# Fitting a nanobody to an ABM domain

How does a binder cover a surface that is oily in some places and charged in others? The site on this ABM domain-containing protein from Reichenbachiella mixes aromatic rings with acidic and basic side chains, spread over helices and strands. Burying the rings releases water, but burying a charge is costly unless it finds a partner.

All structures and outcomes here are computed, with each mutation's effect inferred from a predicted interface rather than measured.

Target: MYRVIWRYRVESERIKDFLKVYDSKGDWVQLFSKSPDYVKTELFCETETNQMFITIDYWTSKEAYQEFYKKHKKEVDLIDALGDNMTSLEERVAELMT

Starting nanobody: QVQLQESGGGLVQAGGSLRLSCAASGSTFRIKEMGWYRQAPGKEREFVAGIARFGITDYADSVKGRFTISRDNDTVYLQMNSLKPEDTAVYYCAASLIMSWGNEDLVDYWGQGTQVTVSS

Backbone model:
Amino acid sequence: MYRVIWRYRVESERIKDFLKVYDSKGDWVQLFSKSPDYVKTELFCETETNQMFITIDYWTSKEAYQEFYKKHKKEVDLIDALGDNMTSLEERVAELMT
Amino acid sequence: QVQLQESGGGLVQAGGSLRLSCAASGSTFRIKEMGWYRQAPGKEREFVAGIARFGITDYADSVKGRFTISRDNDTVYLQMNSLKPEDTAVYYCAASLIMSWGNEDLVDYWGQGTQVTVSS
Repeated sequence: MYRVIWRYRVESERIKDFLKVYDSKGDWVQLFSKSPDYVKTELFCETETNQMFITIDYWTSKEAYQEFYKKHKKEVDLIDALGDNMTSLEERVAELMT
Repeated sequence: QVQLQESGGGLVQAGGSLRLSCAASGSTFRIKEMGWYRQAPGKEREFVAGIARFGITDYADSVKGRFTISRDNDTVYLQMNSLKPEDTAVYYCAASLIMSWGNEDLVDYWGQGTQVTVSS
């Protein structure tokens, strides 16, 4: 199981828009669900602030994750651009293998 | 803006190894991809390797399995193993504000280049 953990700071007035794109029914999950190697995404709000969010993306392998992004470049770029307008911080916290 | 400073080039015998580094400074928050291109005399500049903010890595077929790109904060590295004379070129660090996916036309910032010479 390959996991990618992301952390975001979201502009307070854009949180609703962020959730529409990044939550378990959002644009990223709809795109990733085209792959049989995509498992799920979990979205969390950090307990210390209402503006900090964490996602955990689950894939069967790192190779599948890498190949999916390369195969779907245009859609990835479009959805990524939506997030650029909503966040003041976006960082890849970790990648994990189990 | 963004400044790119390469280091680690030099002369090496075939079969040897080099590690290139590229430090990005300035307004680096918006960089979505960093990577390496190379240009041999009389040839067009070609993509070597890229690493995206998403952690996606990509390599030219001619270097796959021999070269490894990695990133630590605003510094990108290219570990070059099993070097061949055909790897001789000027190596350029590249940074893009959008995903370039190996498309040179989408690169926003270039380094000055560092010479890699592989002798037989």

Numbering runs sequentially along each chain, without an antibody scheme. Every mutation is in the binder, and each variant is made from and compared with the incumbent, the best design so far.

## The acidic patch and CDR2

Does Arg53 to Lys undermine what the starting design does well?

Prediction: no, it builds on it, and this variant becomes the incumbent. Both residues at this CDR2 position form salt bridges with target Asp80 and Glu90. Lysine's smaller charged tip may fit more easily, though the unchanged contacts do not explain the gain.

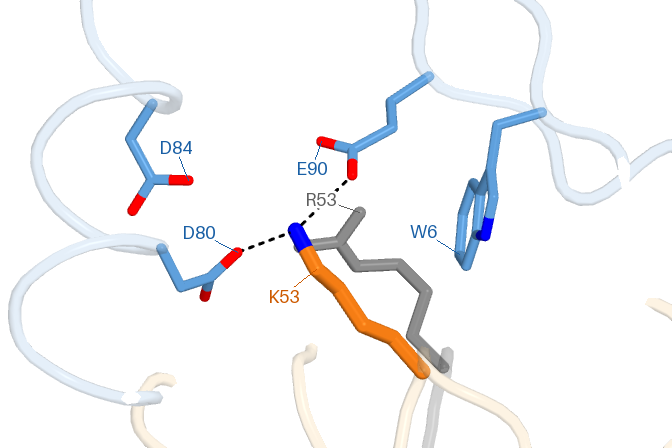
Arg53 to Lys beside target Trp6, Asp80, Asp84 and Glu90, with the old side chain gray, the new one orange and target residues blue. These views use one predicted model apiece and draw its polar contacts as dashes; the text follows the consensus of the predictions, so the two can differ.

Is complex formation favoured by Lys53 to Ile, Gly55 to Ala, Ile56 to Pro and Asp58 to Gly together?

Prediction: strongly disfavoured, with no reliable placement for the binder. The variant removes the charges pairing with target Asp80, Glu90 and Lys70, and constrains the backbone near target Gln66. We cannot single out a culprit.

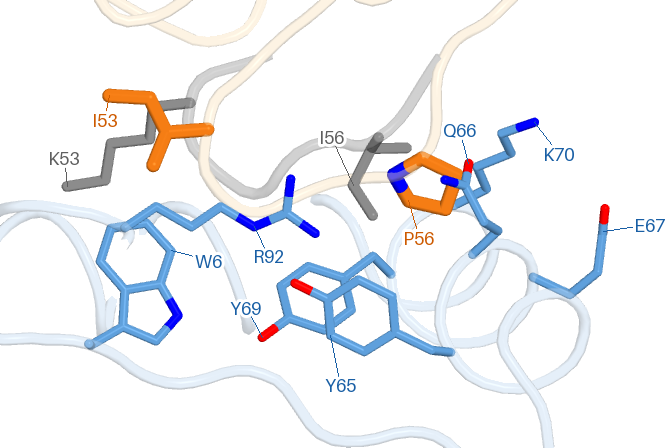
Ile56 to Pro and Lys53 to Ile, overlaid on the earlier pose near target Trp6, Gln66, Tyr69 and Lys70.

Does Lys32 to Arg, in CDR1, leave affinity intact?

Prediction: no, affinity drops sharply. Arginine keeps the salt bridges to target Asp80 and Asp84, and binder Lys53 even gains packing against target Trp6 and Asp80. The contacts offer no explanation, but evidently positive charge alone is not enough.

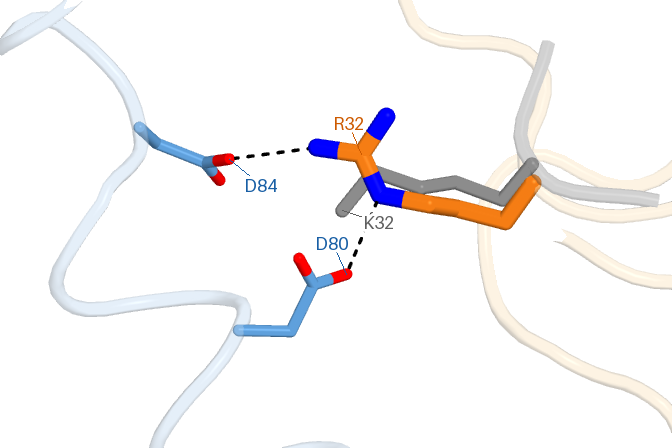
Lys32 to Arg beside target Asp80 and Asp84.

If we mutate Ile56 to Val, do we lose affinity?

Prediction: no, we gain it, and valine is carried forward. One carbon shorter, it still rests on target Gln66, Tyr69 and Lys70 but no longer reaches Tyr65. Binder Asp58 and Trp101 also stop packing against target Lys70. A gain despite fewer contacts suggests that the smaller side chain seats more comfortably.

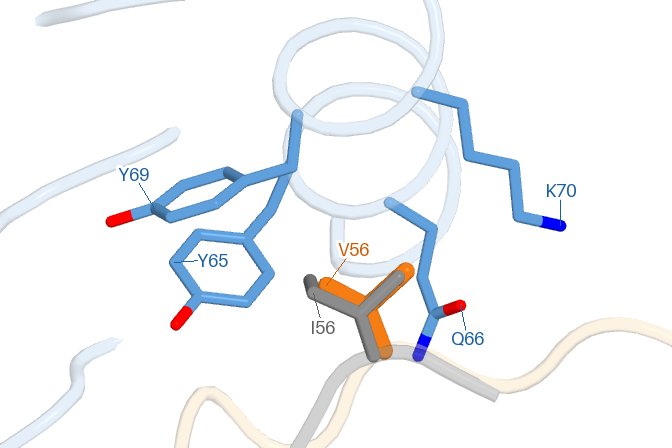
Ile56 to Val among target Tyr65, Gln66, Tyr69 and Lys70.

## The aromatic patch and CDR3

Does combining Phe29 to Ala, Phe54 to Trp, Ile98 to Thr and Asp105 to Gly undermine the incumbent?

Prediction: no, it builds on it, and all four are carried forward. Trp54, like the phenylalanine, lies against target Trp6, Trp28, Tyr69, Val76 and Asp80, with backbone hydrogen bonds to Tyr65 and Arg92. Ala29 gives up CDR1's packing on target Ser88, Leu89 and Glu90, while binder Asp58 returns to target Lys70. CDR3 positions 98 and 105 make no lasting contact before or after. The larger ring may fill the patch better, but no variant isolates its contribution.

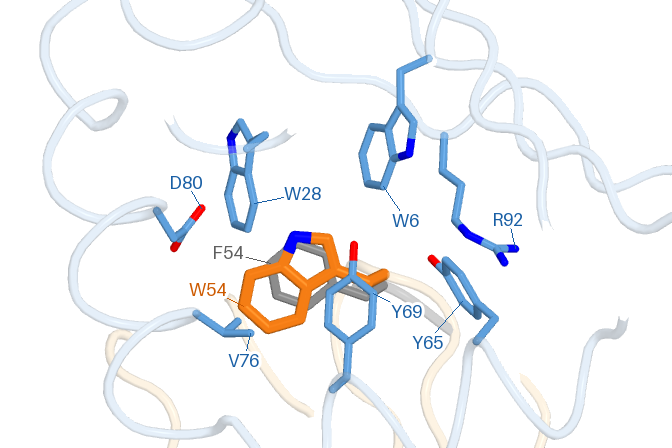
Phe54 to Trp among target Trp6, Trp28, Tyr65, Tyr69, Val76, Asp80 and Arg92.

Is complex formation favoured by Trp101 to Ile?

Prediction: strongly disfavoured. This CDR3 tryptophan lies against target Lys73 and hydrogen-bonds to Asp77, whereas isoleucine has no side-chain donor and touches Lys70 instead. Binder Met99 trades target Asp77 for Tyr69 and Lys73, binder Lys32 loses target Asp84, and binder Trp54 loses target Trp28. The tryptophan seems to help position the wider interface.

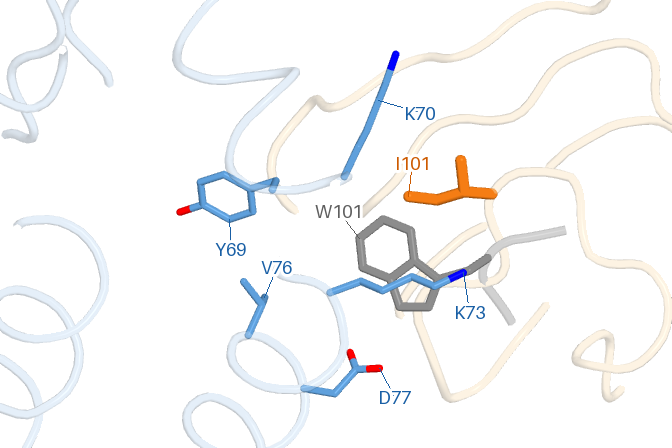
Trp101 to Ile near target Tyr69, Lys70, Lys73, Val76 and Asp77.

Does Trp101 to Arg leave affinity intact?

Prediction: no, affinity plunges, and the pose becomes uncertain. Arginine could donate a hydrogen bond to target Asp77, but it lacks the broad ring and may be repelled by target Lys70 and Lys73.

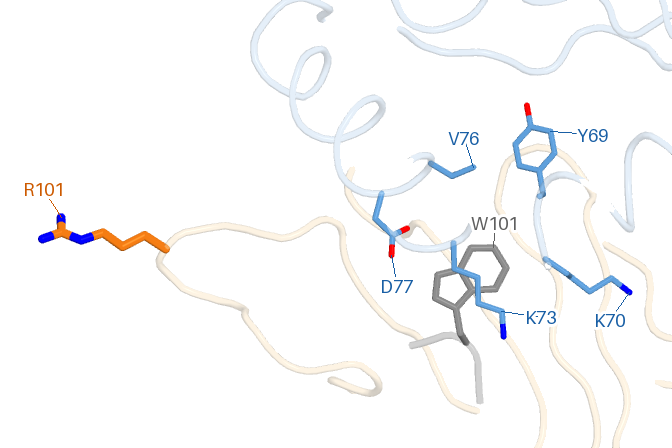
Trp101 to Arg, overlaid on the earlier pose near target Lys70, Lys73 and Asp77.

## Across the three loops

If we mutate Lys32 to Asn, do we lose affinity?

Prediction: yes, affinity falls steeply, and no dependable pose remains. Short, neutral asparagine cannot replace the salt bridges to target Asp80 and Asp84. Since arginine also fares badly, both the charge and the shape of lysine probably matter.

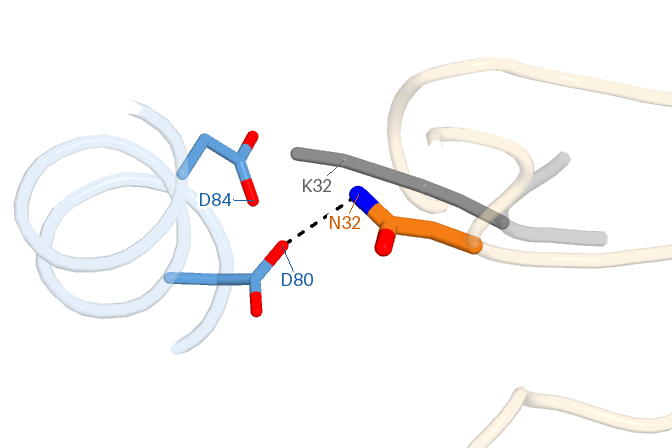
Lys32 to Asn beside target Asp80 and Asp84.

Does combining Lys53 to Arg, Gly55 to Lys, Val56 to Tyr and Asp58 to Pro undermine the incumbent?

Prediction: yes, severely, leaving the binder's position unresolved. Arginine at 53 supports a pose in the starting design, so suspicion falls more on the added bulk near target Gln66 and the proline near target Lys70. These effects cannot be separated.

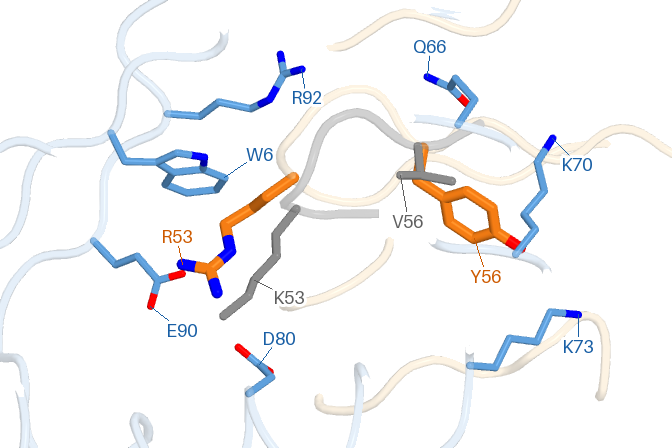
Val56 to Tyr and Lys53 to Arg, overlaid on the earlier pose near target Gln66, Lys70, Asp80 and Glu90.

Is complex formation favoured or disfavoured by Leu106 to Gly?

Prediction: neither; formation is about the same, and the incumbent keeps its leucine. Neither residue at this CDR3 position has a steady hold on the target, which may explain the tolerance. Binder Trp101 picks up packing on target Tyr69 without evident benefit.

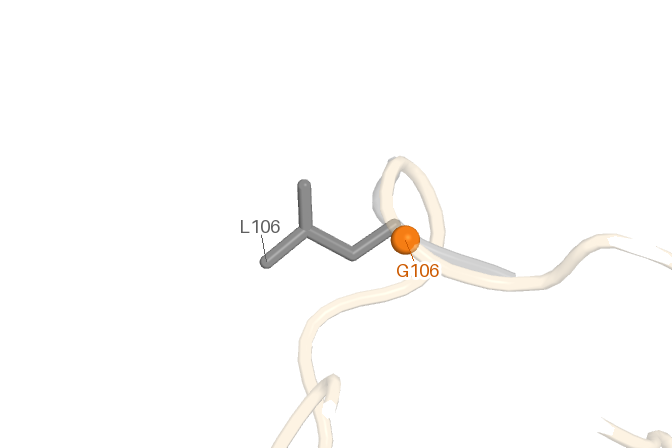
Leu106 to Gly, with no target residue close enough to draw.

Does combining Trp54 to Met, Gly55 to Val, Val56 to Ile and Asp58 to Phe leave affinity intact?

Prediction: no, affinity drops heavily, and no convincing pose emerges. A flexible chain replaces the ring in the target's aromatic patch, a branched residue replaces the glycine by target Gln66, and the negative charge beside target Lys70 disappears. Any of these could contribute.

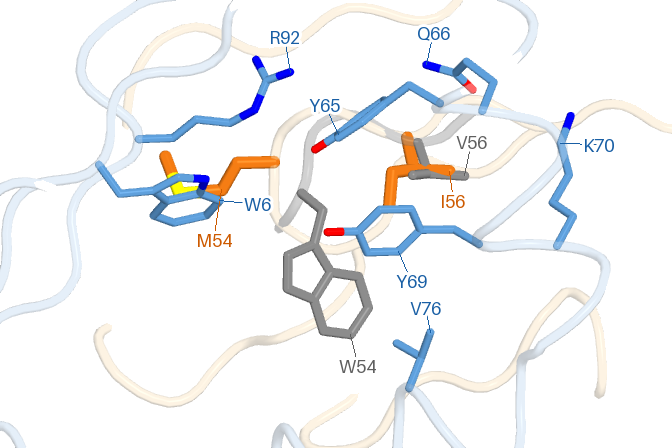
Trp54 to Met and Val56 to Ile, overlaid on the earlier pose near target Trp6, Tyr65, Tyr69 and Val76.

If we mutate Lys53 to Leu, do we lose affinity?

Prediction: yes, a great deal, and the binder has no settled placement. Leucine offers hydrocarbon where target Asp80 and Glu90 had a positive partner. Lysine and arginine both support a pose, so the missing charge is the likely cause.

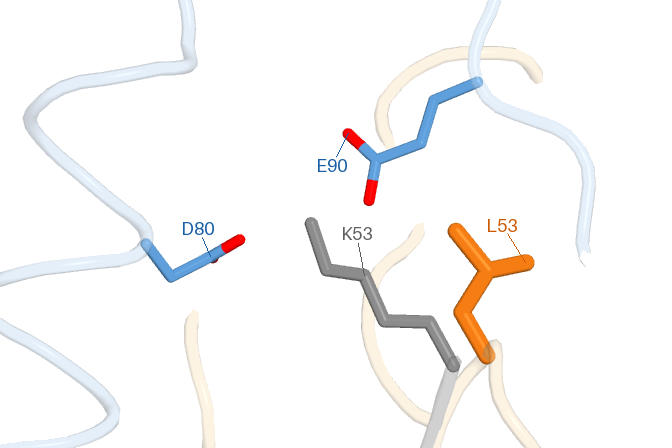
Lys53 to Leu, overlaid on the earlier pose beside target Asp80 and Glu90.

Does combining Lys32 to Gly, Lys53 to Arg, Gly55 to Ala and Thr57 to Glu undermine the incumbent?

Prediction: yes, badly, with no trustworthy pose. Glycine at 32 cannot bridge target Asp80 and Asp84, and the asparagine variant suggests that this loss could suffice. The mutations at 55 and 57 may also disturb backbone hydrogen bonds to target Gln66 and Lys70.

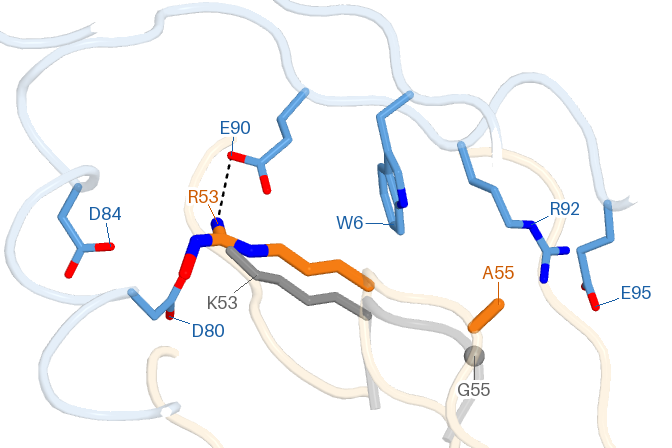
Lys53 to Arg and Gly55 to Ala, with target Trp6, Asp80, Asp84, Glu90, Arg92 and Glu95.

## The helical face and its border

Is complex formation favoured by Met99 to Tyr, in CDR3?

Prediction: strongly disfavoured. Tyrosine keeps methionine's packing on target Asp77 and adds a hydrogen bond to Asp80. However, binder Trp101 loses its hydrogen bond to target Asp77, and binder Asp58 comes off target Lys70. The rigid ring may win its new bond by displacing more useful contacts.

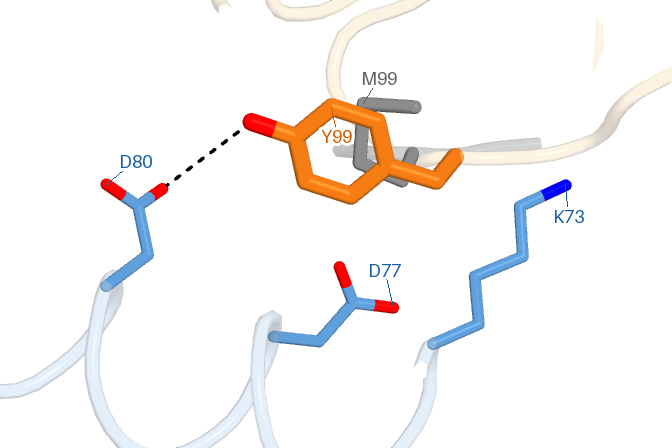
Met99 to Tyr near target Lys73, Asp77 and Asp80.

Does Val56 to Phe leave affinity intact?

Prediction: no, affinity falls a long way, and the pose is in doubt. Valine nestles against target Gln66, Tyr69 and Lys70, where a ring probably lacks room. That fits the earlier preference for valine over isoleucine.

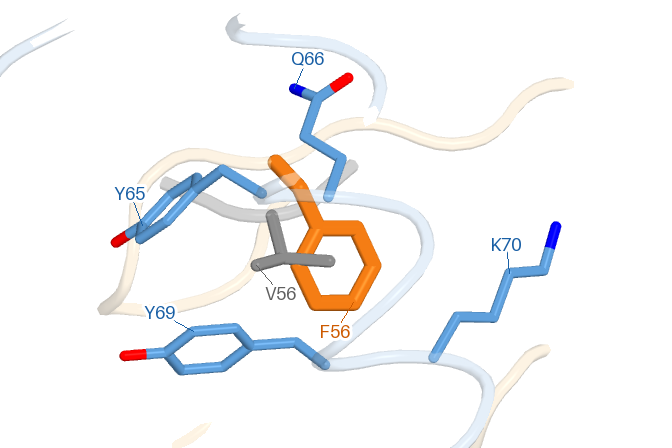
Val56 to Phe, overlaid on the earlier pose among target Tyr65, Gln66, Tyr69 and Lys70.

If we mutate Trp101 to Ser, do we lose affinity?

Prediction: yes, by a wide margin. Serine hydrogen-bonds to target Lys73 but loses the ring's packing there and its bond to Asp77. Among other shifts, binder Thr98 bonds to target Asp77 and binder Met99 moves from Asp77 to Lys73, without making up the loss. Isoleucine, arginine and serine all fall short, suggesting a need for ring and donor together.

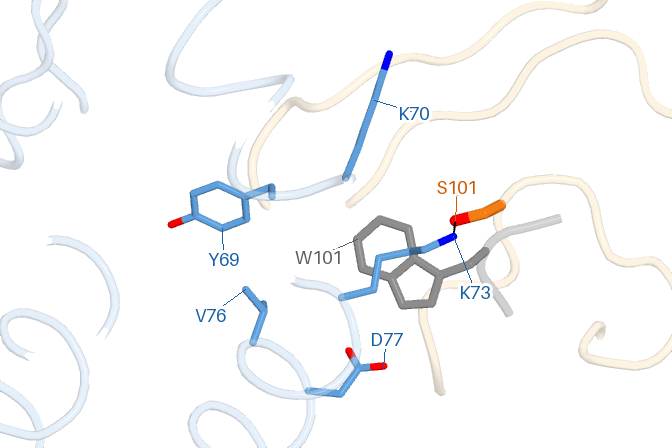
Trp101 to Ser near target Tyr69, Lys70, Lys73, Val76 and Asp77.

Does Gly55 to His undermine the incumbent?

Prediction: yes, though more moderately. Histidine keeps the backbone hydrogen bond to target Gln66 and adds packing and a hydrogen bond with Arg92. In exchange, binder Trp54 loses its backbone bond to target Arg92, binder Asp58 leaves target Lys70, and binder Lys32 loses target Asp84 while gaining packing on Asp80. A side chain here may nudge the loop out of place.

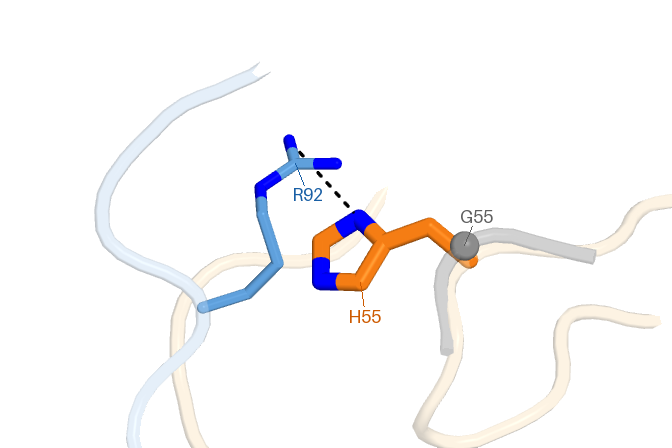
Gly55 to His beside target Arg92.

## What this target asks of a binder

The best design carries Phe29 to Ala, Arg53 to Lys, Phe54 to Trp, Ile56 to Val, Ile98 to Thr and Asp105 to Gly. It is predicted to be far better than the start, with a confidently modelled interface.

Final nanobody: QVQLQESGGGLVQAGGSLRLSCAASGSTARIKEMGWYRQAPGKEREFVAGIAKWGVTDYADSVKGRFTISRDNDTVYLQMNSLKPEDTAVYYCAASLTMSWGNEGLVDYWGQGTQVTVSS

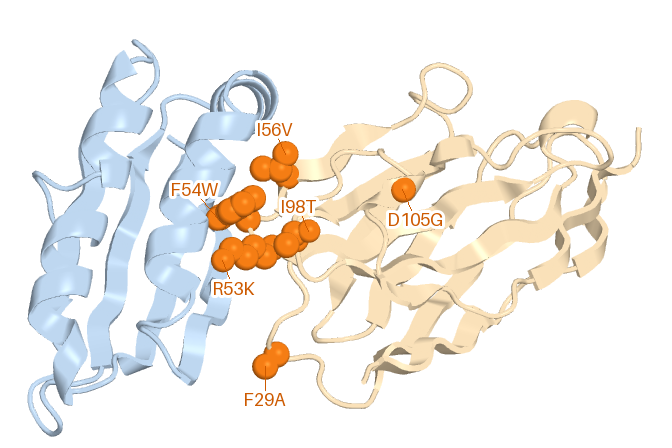
The whole final complex, with the target pale blue, the binder pale orange and side chains that differ from the start as orange spheres.

The predictions favour lysines at binder positions 32 and 53, sharing target Asp80 and reaching Asp84 and Glu90 respectively. They favour an aromatic residue at 54, tryptophan in the best design, against target Trp6, Trp28, Tyr69 and Val76. Binder Gly55 and a small Val56 appear to keep CDR2 close to the helix, where Thr57's backbone bonds to target Gln66 and Lys70, and Asp58 rests against Lys70. In CDR3, they favour flexible Met99 on target Asp77, and Trp101 covering target Lys73 while hydrogen-bonding to Asp77.

They argue against neutralizing either lysine or swapping it for arginine, putting rings at 55, 56 or 99, and replacing Trp101. A new contact deserves caution whenever it comes at the expense of these.